The target was the bacterial NGG1p interacting factor NIF3.

Target sequence: MYKIYFFVPETHVENVKNAMFANGAGQIGNYSCCAWQTIGEGQFMPLKSSNPFIGEQNKLEKVPEYKVEMLCSEQNIHEVIKALKTSHPYEEPAFEVVRLENF

Starting nanobody, numbered sequentially along its chain: EVQLQESGGGLVQAGGSLRLSCAASGRTGGLTLMGWFRQAPGKEREFVAEIRLGSGNTYYADSVKGRFTISRDNAKNTVYLQMNSLKPEDTAVYYCAALRGKYIGRWYWGQGTQVTVSS

Here is the predicted structure of the unmutated complex.
């Protein structure tokens, strides 16, 4: 069992969740569409070589975004990640996958 | 900053067609994606369609798949939304949106154009 979490702007949070659910994410017992999310603030500092460039070189930028978490089986994880990448507005979305211990 | 100007809205009978345009001007460098959202009275703004400006890949909300087509003219920094087989539930203000950024980004919005579909 994996936990996957990712970061997404408000414009796409529902679309990305639905694409992942359609590929088997968020299934827990007799419940589907299981997720948790919170609004937060992402930050970055553009460097000289950044492309596309936002803001000013070497100036800290902050933007609102959602952090979203869901569970996903080992059988479904590859198709779920594909769905995340296809539906996400960013070309290289930030996401992580964590293996859960069984207790 | 980026300025977005929508055009092409109007009144159309159910089953008809409209073509929306969105022209981007100003500081357009670094735009990675453009798309359309819509908002009906008393409802939240919802995603309609988008196109990645680099690859040309498109993505659609389920409610418009097969009826709407997004396209672009890179020479004019313009995207289009061809809306076919229009239904009364497509009635909304349509907003153009643009994203600047690849890993994390900032959204820019147009002022919207009204689409009204009568039965």

Every structure described here, and every gain, loss or lack of change in binding, was computed rather than measured.

## Variant 1: position 99

Changing the binder's Leu99 to Ile, in CDR3, had essentially no predicted effect on binding. Leucine lay against the target's Pro89 and Tyr90, and isoleucine did the same. The two side chains are equally large and both nonpolar, so this ring-lined patch apparently tolerated a shift in branching. The starting design remained the current lead.

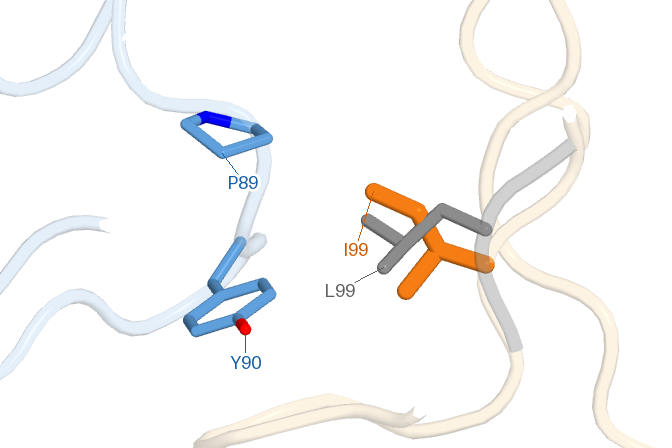
Leu99 to Ile beside target Pro89 and Tyr90, with the old side chain in gray, the new one in orange and target residues in blue. The close-ups each come from a single predicted structure, whose polar contacts are dashed; the discussion ignores those that don't recur across predictions.

## Variant 2: position 59

For Tyr59 to Asn, in CDR2, the model expected binding to rise. Tyrosine had rested against the target's Ser87, whereas asparagine formed a hydrogen bond with the backbone of neighboring Thr86. A compact amide probably suited this polar stretch of helix better than a bulky ring did. The variant became the current lead.

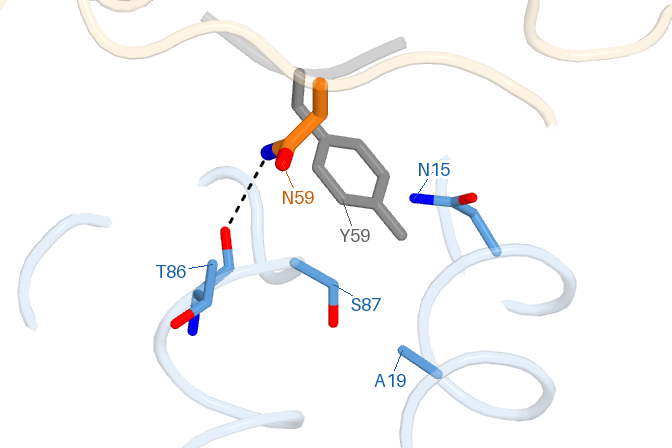
Tyr59 to Asn, with target Asn15, Thr86 and Ser87.

## Variant 3: positions 50 and 99

With Glu50 to Ser in CDR2 and Leu99 to Ser, the predicted interaction suffered badly. No reliable binding arrangement emerged. In the current lead, Glu50 hydrogen-bonded to the target's His12, and Leu99 covered Pro89 and Tyr90. Serine may have been too short for the first role and too small and polar for the second. Both edits were dropped.

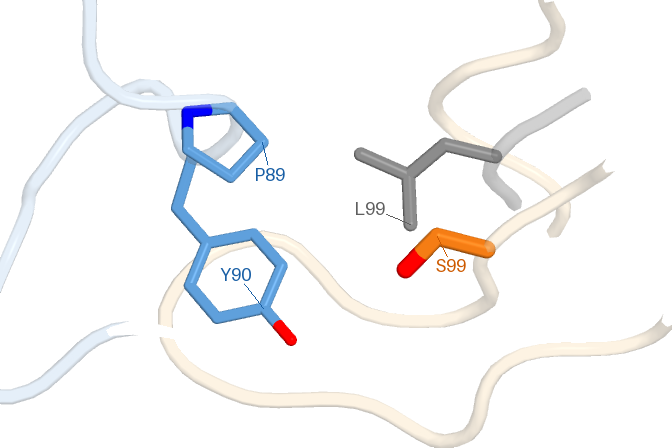
Leu99 to Ser, with target Pro89 and Tyr90.

## Variant 4: positions 50 and 54

In the variant carrying Glu50 to Gln and Gly54 to Arg, both in CDR2, the modelled interaction was strengthened. Gln50 kept the hydrogen bond to the target's His12 and added bonds to the backbone of Ser87 and His88. An amide can donate to backbone carbonyls, which a charged carboxylate cannot. Binder position 54 made no consistent contact with either side chain.

Nearby, the binder's Arg52 gained backbone bonds to target Lys85 and Tyr90, although Asn59 lost its bond to Thr86. The contacts pointed toward glutamine, but the edits were not tested separately. Both entered the current lead.

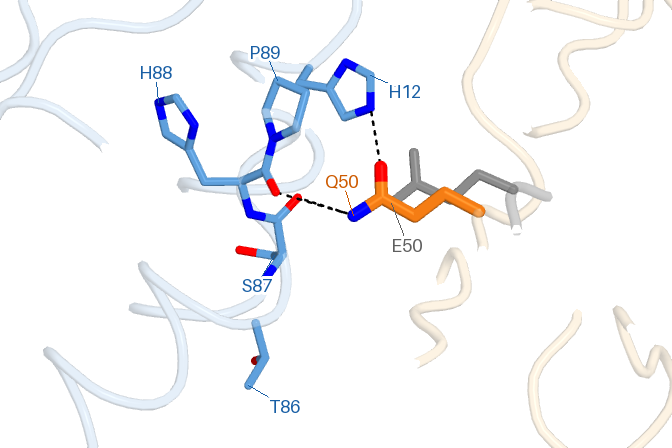
Glu50 to Gln, with target His12, Ser87 and His88.

## Variant 5: positions 50 and 99

Gln50 to Pro with Leu99 to Phe was predicted to be highly unfavorable. The complex could not be modelled with confidence. Proline has no side-chain group to replace glutamine's bonds to target His12, Ser87 and His88, and phenylalanine may have crowded Pro89 and Tyr90. Either could have been responsible, and neither was kept.

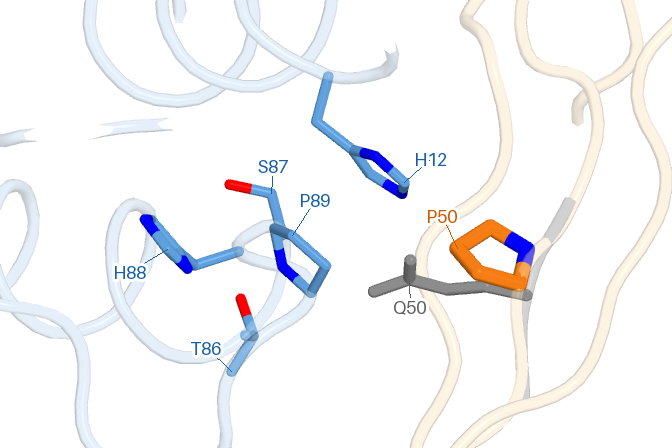
Gln50 to Pro laid onto the earlier design's pose, with target His12, Ser87 and His88.

## Variant 6: positions 99 and 107

For Leu99 to Tyr and Trp107 to Tyr, both in CDR3, the model expected binding to fall steeply. Tyr99 still met the target's Pro89 and Tyr90 and added hydrogen bonds to Thr11 and His12. However, Tyr107 lay against Pro9 and Thr11, whereas tryptophan had spanned His12 and Pro89. The binder's Arg52 also lost its backbone bonds to Pro89 and Tyr90. The new bonds apparently did not compensate for these losses, and the current lead stood.

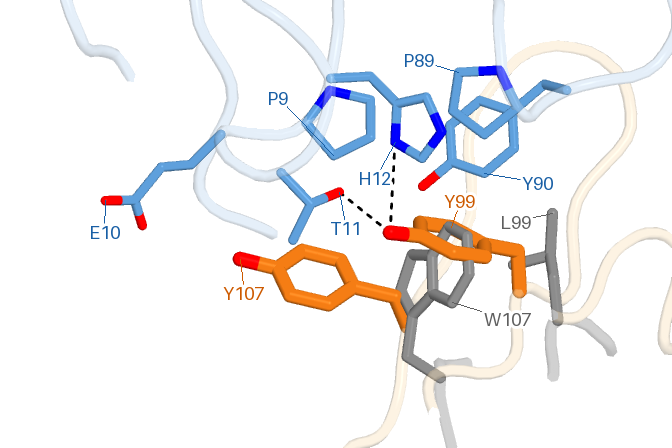
Leu99 to Tyr and Trp107 to Tyr, with target Pro9, Thr11, His12, Pro89 and Tyr90.

## Variant 7: positions 52 and 100

The computed interaction suffered severely with Arg52 to Ser in CDR2 and Arg100 to Tyr in CDR3. This variant had no dependable placement on the target. The binder's Arg52 had bonded to the backbone of target Lys85, His88, Pro89 and Tyr90, while Arg100 had only leaned on the target's Pro52. Serine lacks arginine's reach and its fan of hydrogen-bond donors, making that edit the likelier cause. Both were discarded.

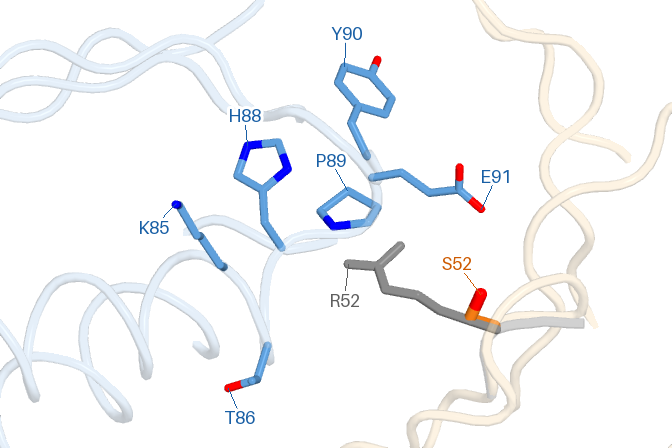
Arg52 to Ser laid onto the earlier design's pose, with target Lys85, His88, Pro89 and Tyr90.

## Variant 8: positions 50 and 104

With Gln50 to Glu and the CDR3 edit Ile104 to Gly, the predicted interaction was weakened. Glutamate held on to the target's His12 but lost the backbone bonds to Ser87 and His88, reversing the change seen in variant 4. Glycine gave up isoleucine's nonpolar contact with target Phe44 and only grazed Tyr90. Both losses plausibly mattered, and the current lead was retained.

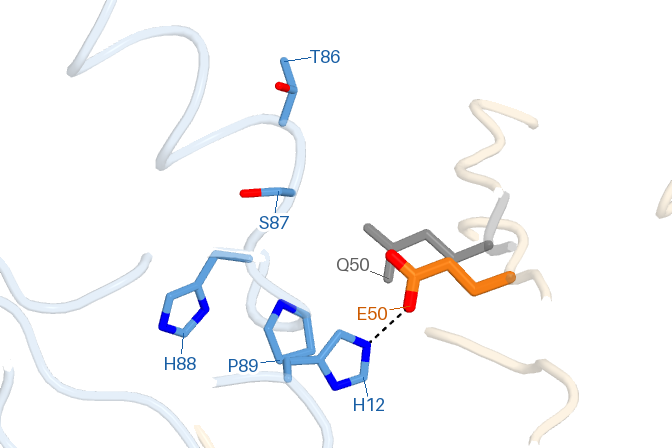
Gln50 to Glu, with target His12, Ser87 and His88.

## Variant 9: positions 52 and 104

Arg52 to Asn with Ile104 to Asp was strongly unfavorable in the prediction. The model settled on no convincing complex. Asparagine can donate hydrogen bonds, but it was probably too short to span the target backbone from Lys85 to Tyr90. Aspartate, meanwhile, put a charge where a nonpolar side chain had met target Phe44. Neither edit was carried forward.

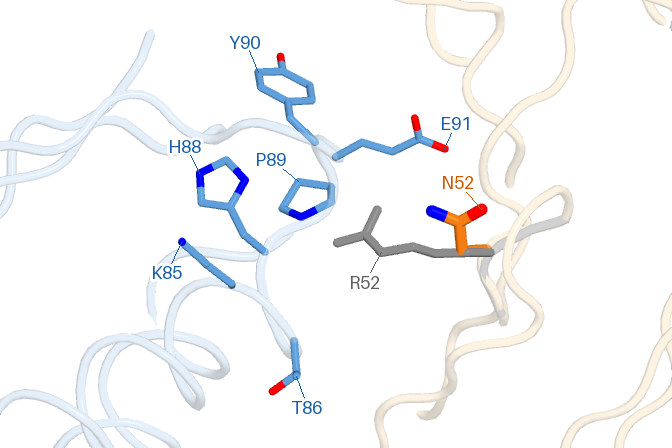
Arg52 to Asn laid onto the earlier design's pose, with target Lys85, His88, Pro89 and Tyr90.

## Variant 10: positions 102 and 107

For the CDR3 edits Lys102 to Arg and Trp107 to Tyr, binding was expected to drop sharply. The nanobody sat differently on the target. Lys102 had made a backbone-to-backbone bond with target Glu91 and a salt bridge with Glu92, but Arg102 paired with Glu65 instead. Tyr107 bonded to target Asn51 and touched Phe53, rather than His12 and Pro89. Since the whole pose moved, these contacts said little about arginine's fit at the original site. The current lead stayed.

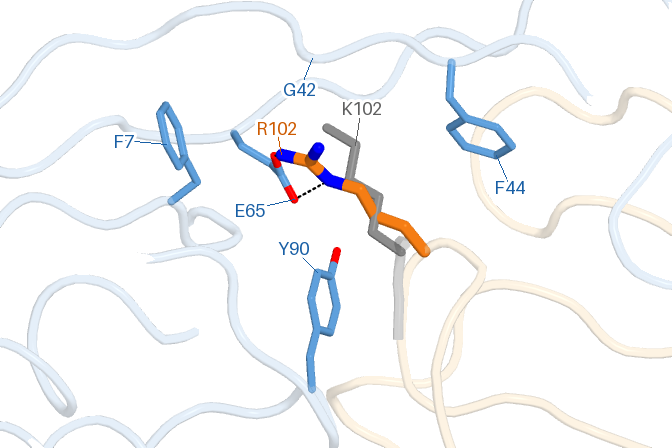
Lys102 to Arg, with the old binder laid onto the new pose near target Phe44, Glu65 and Tyr90.

## Variant 11: positions 29 and 103

The modelled interaction benefited from Gly29 to Ser in CDR1 and Tyr103 to Ala in CDR3. Gly29 had just brushed the target's Pro52, and serine made no lasting contact. Tyr103 had lain against target Glu92, whereas alanine only skimmed Tyr90 and Glu92.

Next door, the binder's Lys102 gained a backbone-to-backbone bond with Glu92. Removing the ring may have helped CDR3 settle, but that bond also appeared in variants that did not improve, so the contacts left the gain partly unexplained. Both edits joined the current lead.

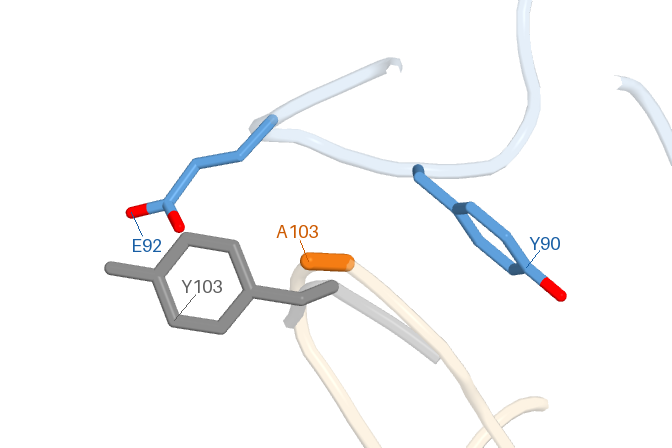
Tyr103 to Ala, with target Tyr90 and Glu92.

## Variant 12: positions 33 and 50

In the variant with Leu33 to Ile in CDR1 and Gln50 to Ser, the predicted interaction was greatly weakened. No trustworthy bound structure was obtained. Leu33 had sat against the target's Pro89, and different branching may have disturbed that fit. Serine at position 50, as in variant 3, probably lacked the length to bridge target His12 and the backbone of Ser87 and His88. The pair was set aside.

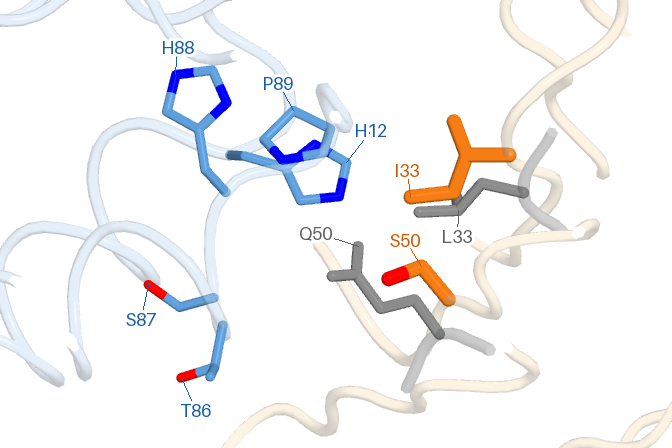
Gln50 to Ser and Leu33 to Ile, with target His12, Ser87, His88 and Pro89.

## Variant 13: positions 59 and 103

Asn59 to Ser with Ala103 to Pro was computed to be very unfavorable. In the current lead, Asn59 hydrogen-bonded to the target's Asn15 and touched Ser87, whereas serine made only faint contact with Thr86 and Ser87. Pro103 lightly touched target Tyr90, and neighboring Lys102 lost its backbone bonds to Glu91 and Glu92. Proline's rigid ring may have bent CDR3 out of that pairing. Neither edit was adopted.

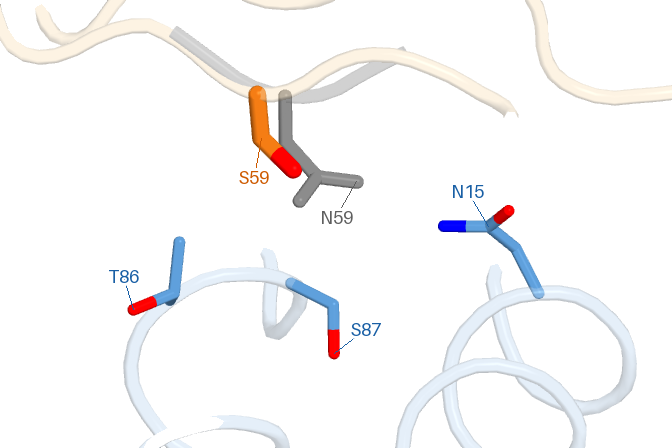
Asn59 to Ser, with target Asn15, Thr86 and Ser87.

## Variant 14: positions 59 and 103

For Asn59 to Tyr and Ala103 to Ser, the model expected binding to fall. Tyrosine lay across target Asn15, Thr86 and Ser87 but lacked the hydrogen bond to Asn15. Ser103 kept alanine's light contact with Tyr90 and Glu92. Together with variant 2, this suggested that position 59 gained more from a hydrogen bond than from bulk. The current lead was unchanged.

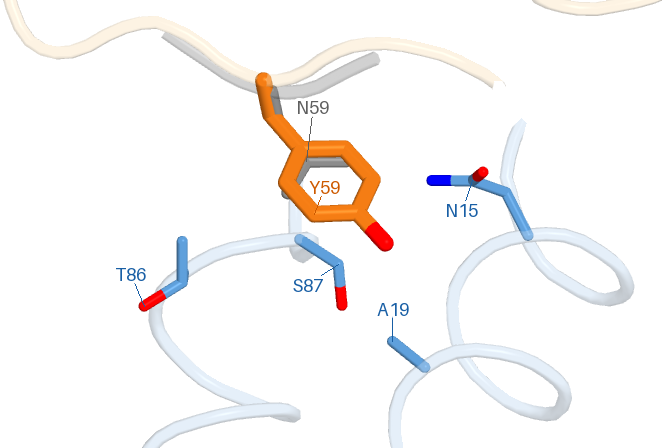
Asn59 to Tyr, with target Asn15, Thr86 and Ser87.

## Variant 15: positions 100 and 103

The predicted interaction was largely unaffected by Arg100 to Asn and Ala103 to Ser. Arg100 had only grazed the target's Phe53 and Ile54, so asparagine's lack of a regular contact apparently cost little. Ser103 again behaved like alanine, which supported tyrosine as the cause of the decline in variant 14. The edits were not kept.

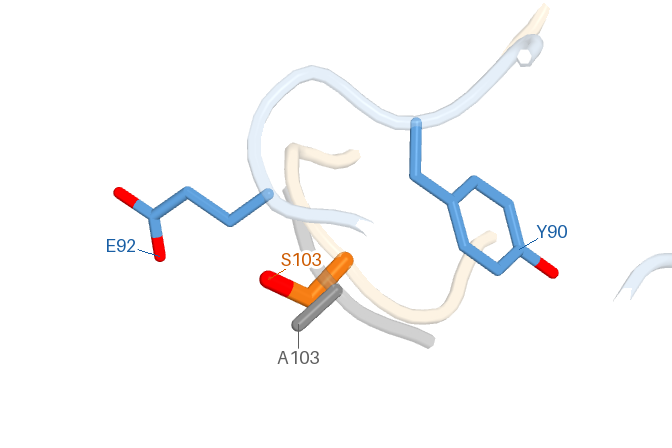
Ala103 to Ser, with target Tyr90 and Glu92.

## Variant 16: positions 52 and 101

With Arg52 to Asn and the CDR3 edit Gly101 to Arg, the computed interaction was severely weakened. As with the earlier replacements of the binder's Arg52, no well-defined complex resulted, consistent with a need for its bonds to the target backbone. Gly101 had only skirted the target's Pro52 and Ile54, but a long side chain there may also have crowded the loop. Both edits were rejected.

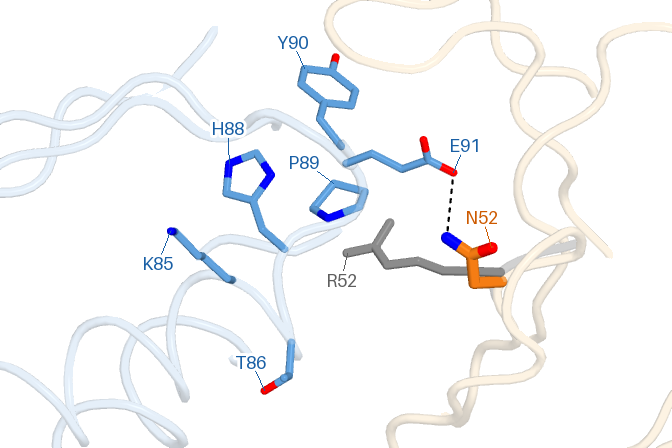
Arg52 to Asn, with target Lys85, His88, Pro89 and Tyr90.

## Variant 17: positions 101 and 107

Gly101 to Ala with Trp107 to Tyr was predicted to be markedly unfavorable. Alanine traded glycine's slight contact with target Pro52 and Ile54 for an equally slight one with Phe53. Tyr107 met target Pro9 and His12 but no longer reached Pro89. Every Tyr107 variant lost that contact and fared much worse, suggesting that tryptophan's larger ring mattered, although this edit was never tested alone. The current lead was retained.

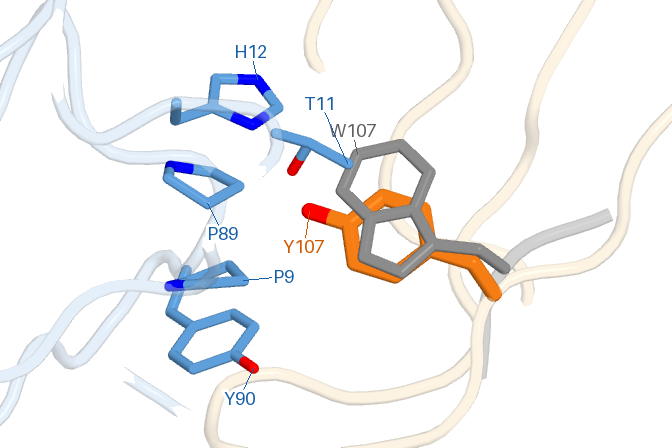
Trp107 to Tyr, with target Pro9, His12 and Pro89.

## What the predictions favored

The best design was variant 11, which carried Gly29 to Ser, Glu50 to Gln, Gly54 to Arg, Tyr59 to Asn and Tyr103 to Ala. It was predicted to bind far better than the starting nanobody, with moderate confidence in the modelled interface.

Final sequence: EVQLQESGGGLVQAGGSLRLSCAASGRTSGLTLMGWFRQAPGKEREFVAQIRLRSGNTNYADSVKGRFTISRDNAKNTVYLQMNSLKPEDTAVYYCAALRGKAIGRWYWGQGTQVTVSS

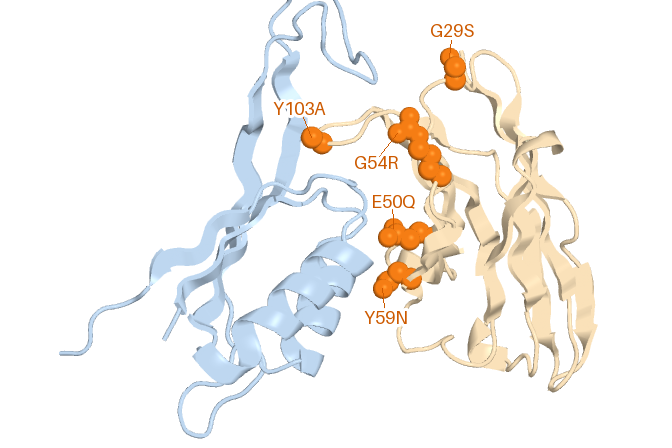
The final complex, with the target in pale blue, the binder in pale orange and side chains that differ from the start as orange spheres.

The predictions favored hydrogen-bond donors facing the target's helix end and loop from Lys85 to Glu92. On the binder, this meant a long, many-donor Arg52 and an amide at Gln50, which also reached target His12. They also favored Asn59 beside target Asn15, the only gain traced to a single edit. In CDR3, Lys102 paired with the backbone of target Glu91 and Glu92, alongside a small alanine or serine at position 103.

Nonpolar side chains completed the favored interface. The binder's Leu33 and a leucine or isoleucine at 99 covered target Pro89, Trp107 spanned His12 and Pro89, and Ile104 met Phe44 and Val63. Framework Phe37, Phe47 and Trp109, which were never varied, lined the target surface around Thr11, His12 and Asn15.

The predictions argued against shortening binder residues 50 or 52, or placing tyrosine at 59 or 107. More tentatively, they disfavored serine at 59, serine or aromatic rings at 99, replacement of Gly101, proline at 103, and glycine or aspartate at 104. Most of these warnings rested on paired edits, so the share of each remained an inference.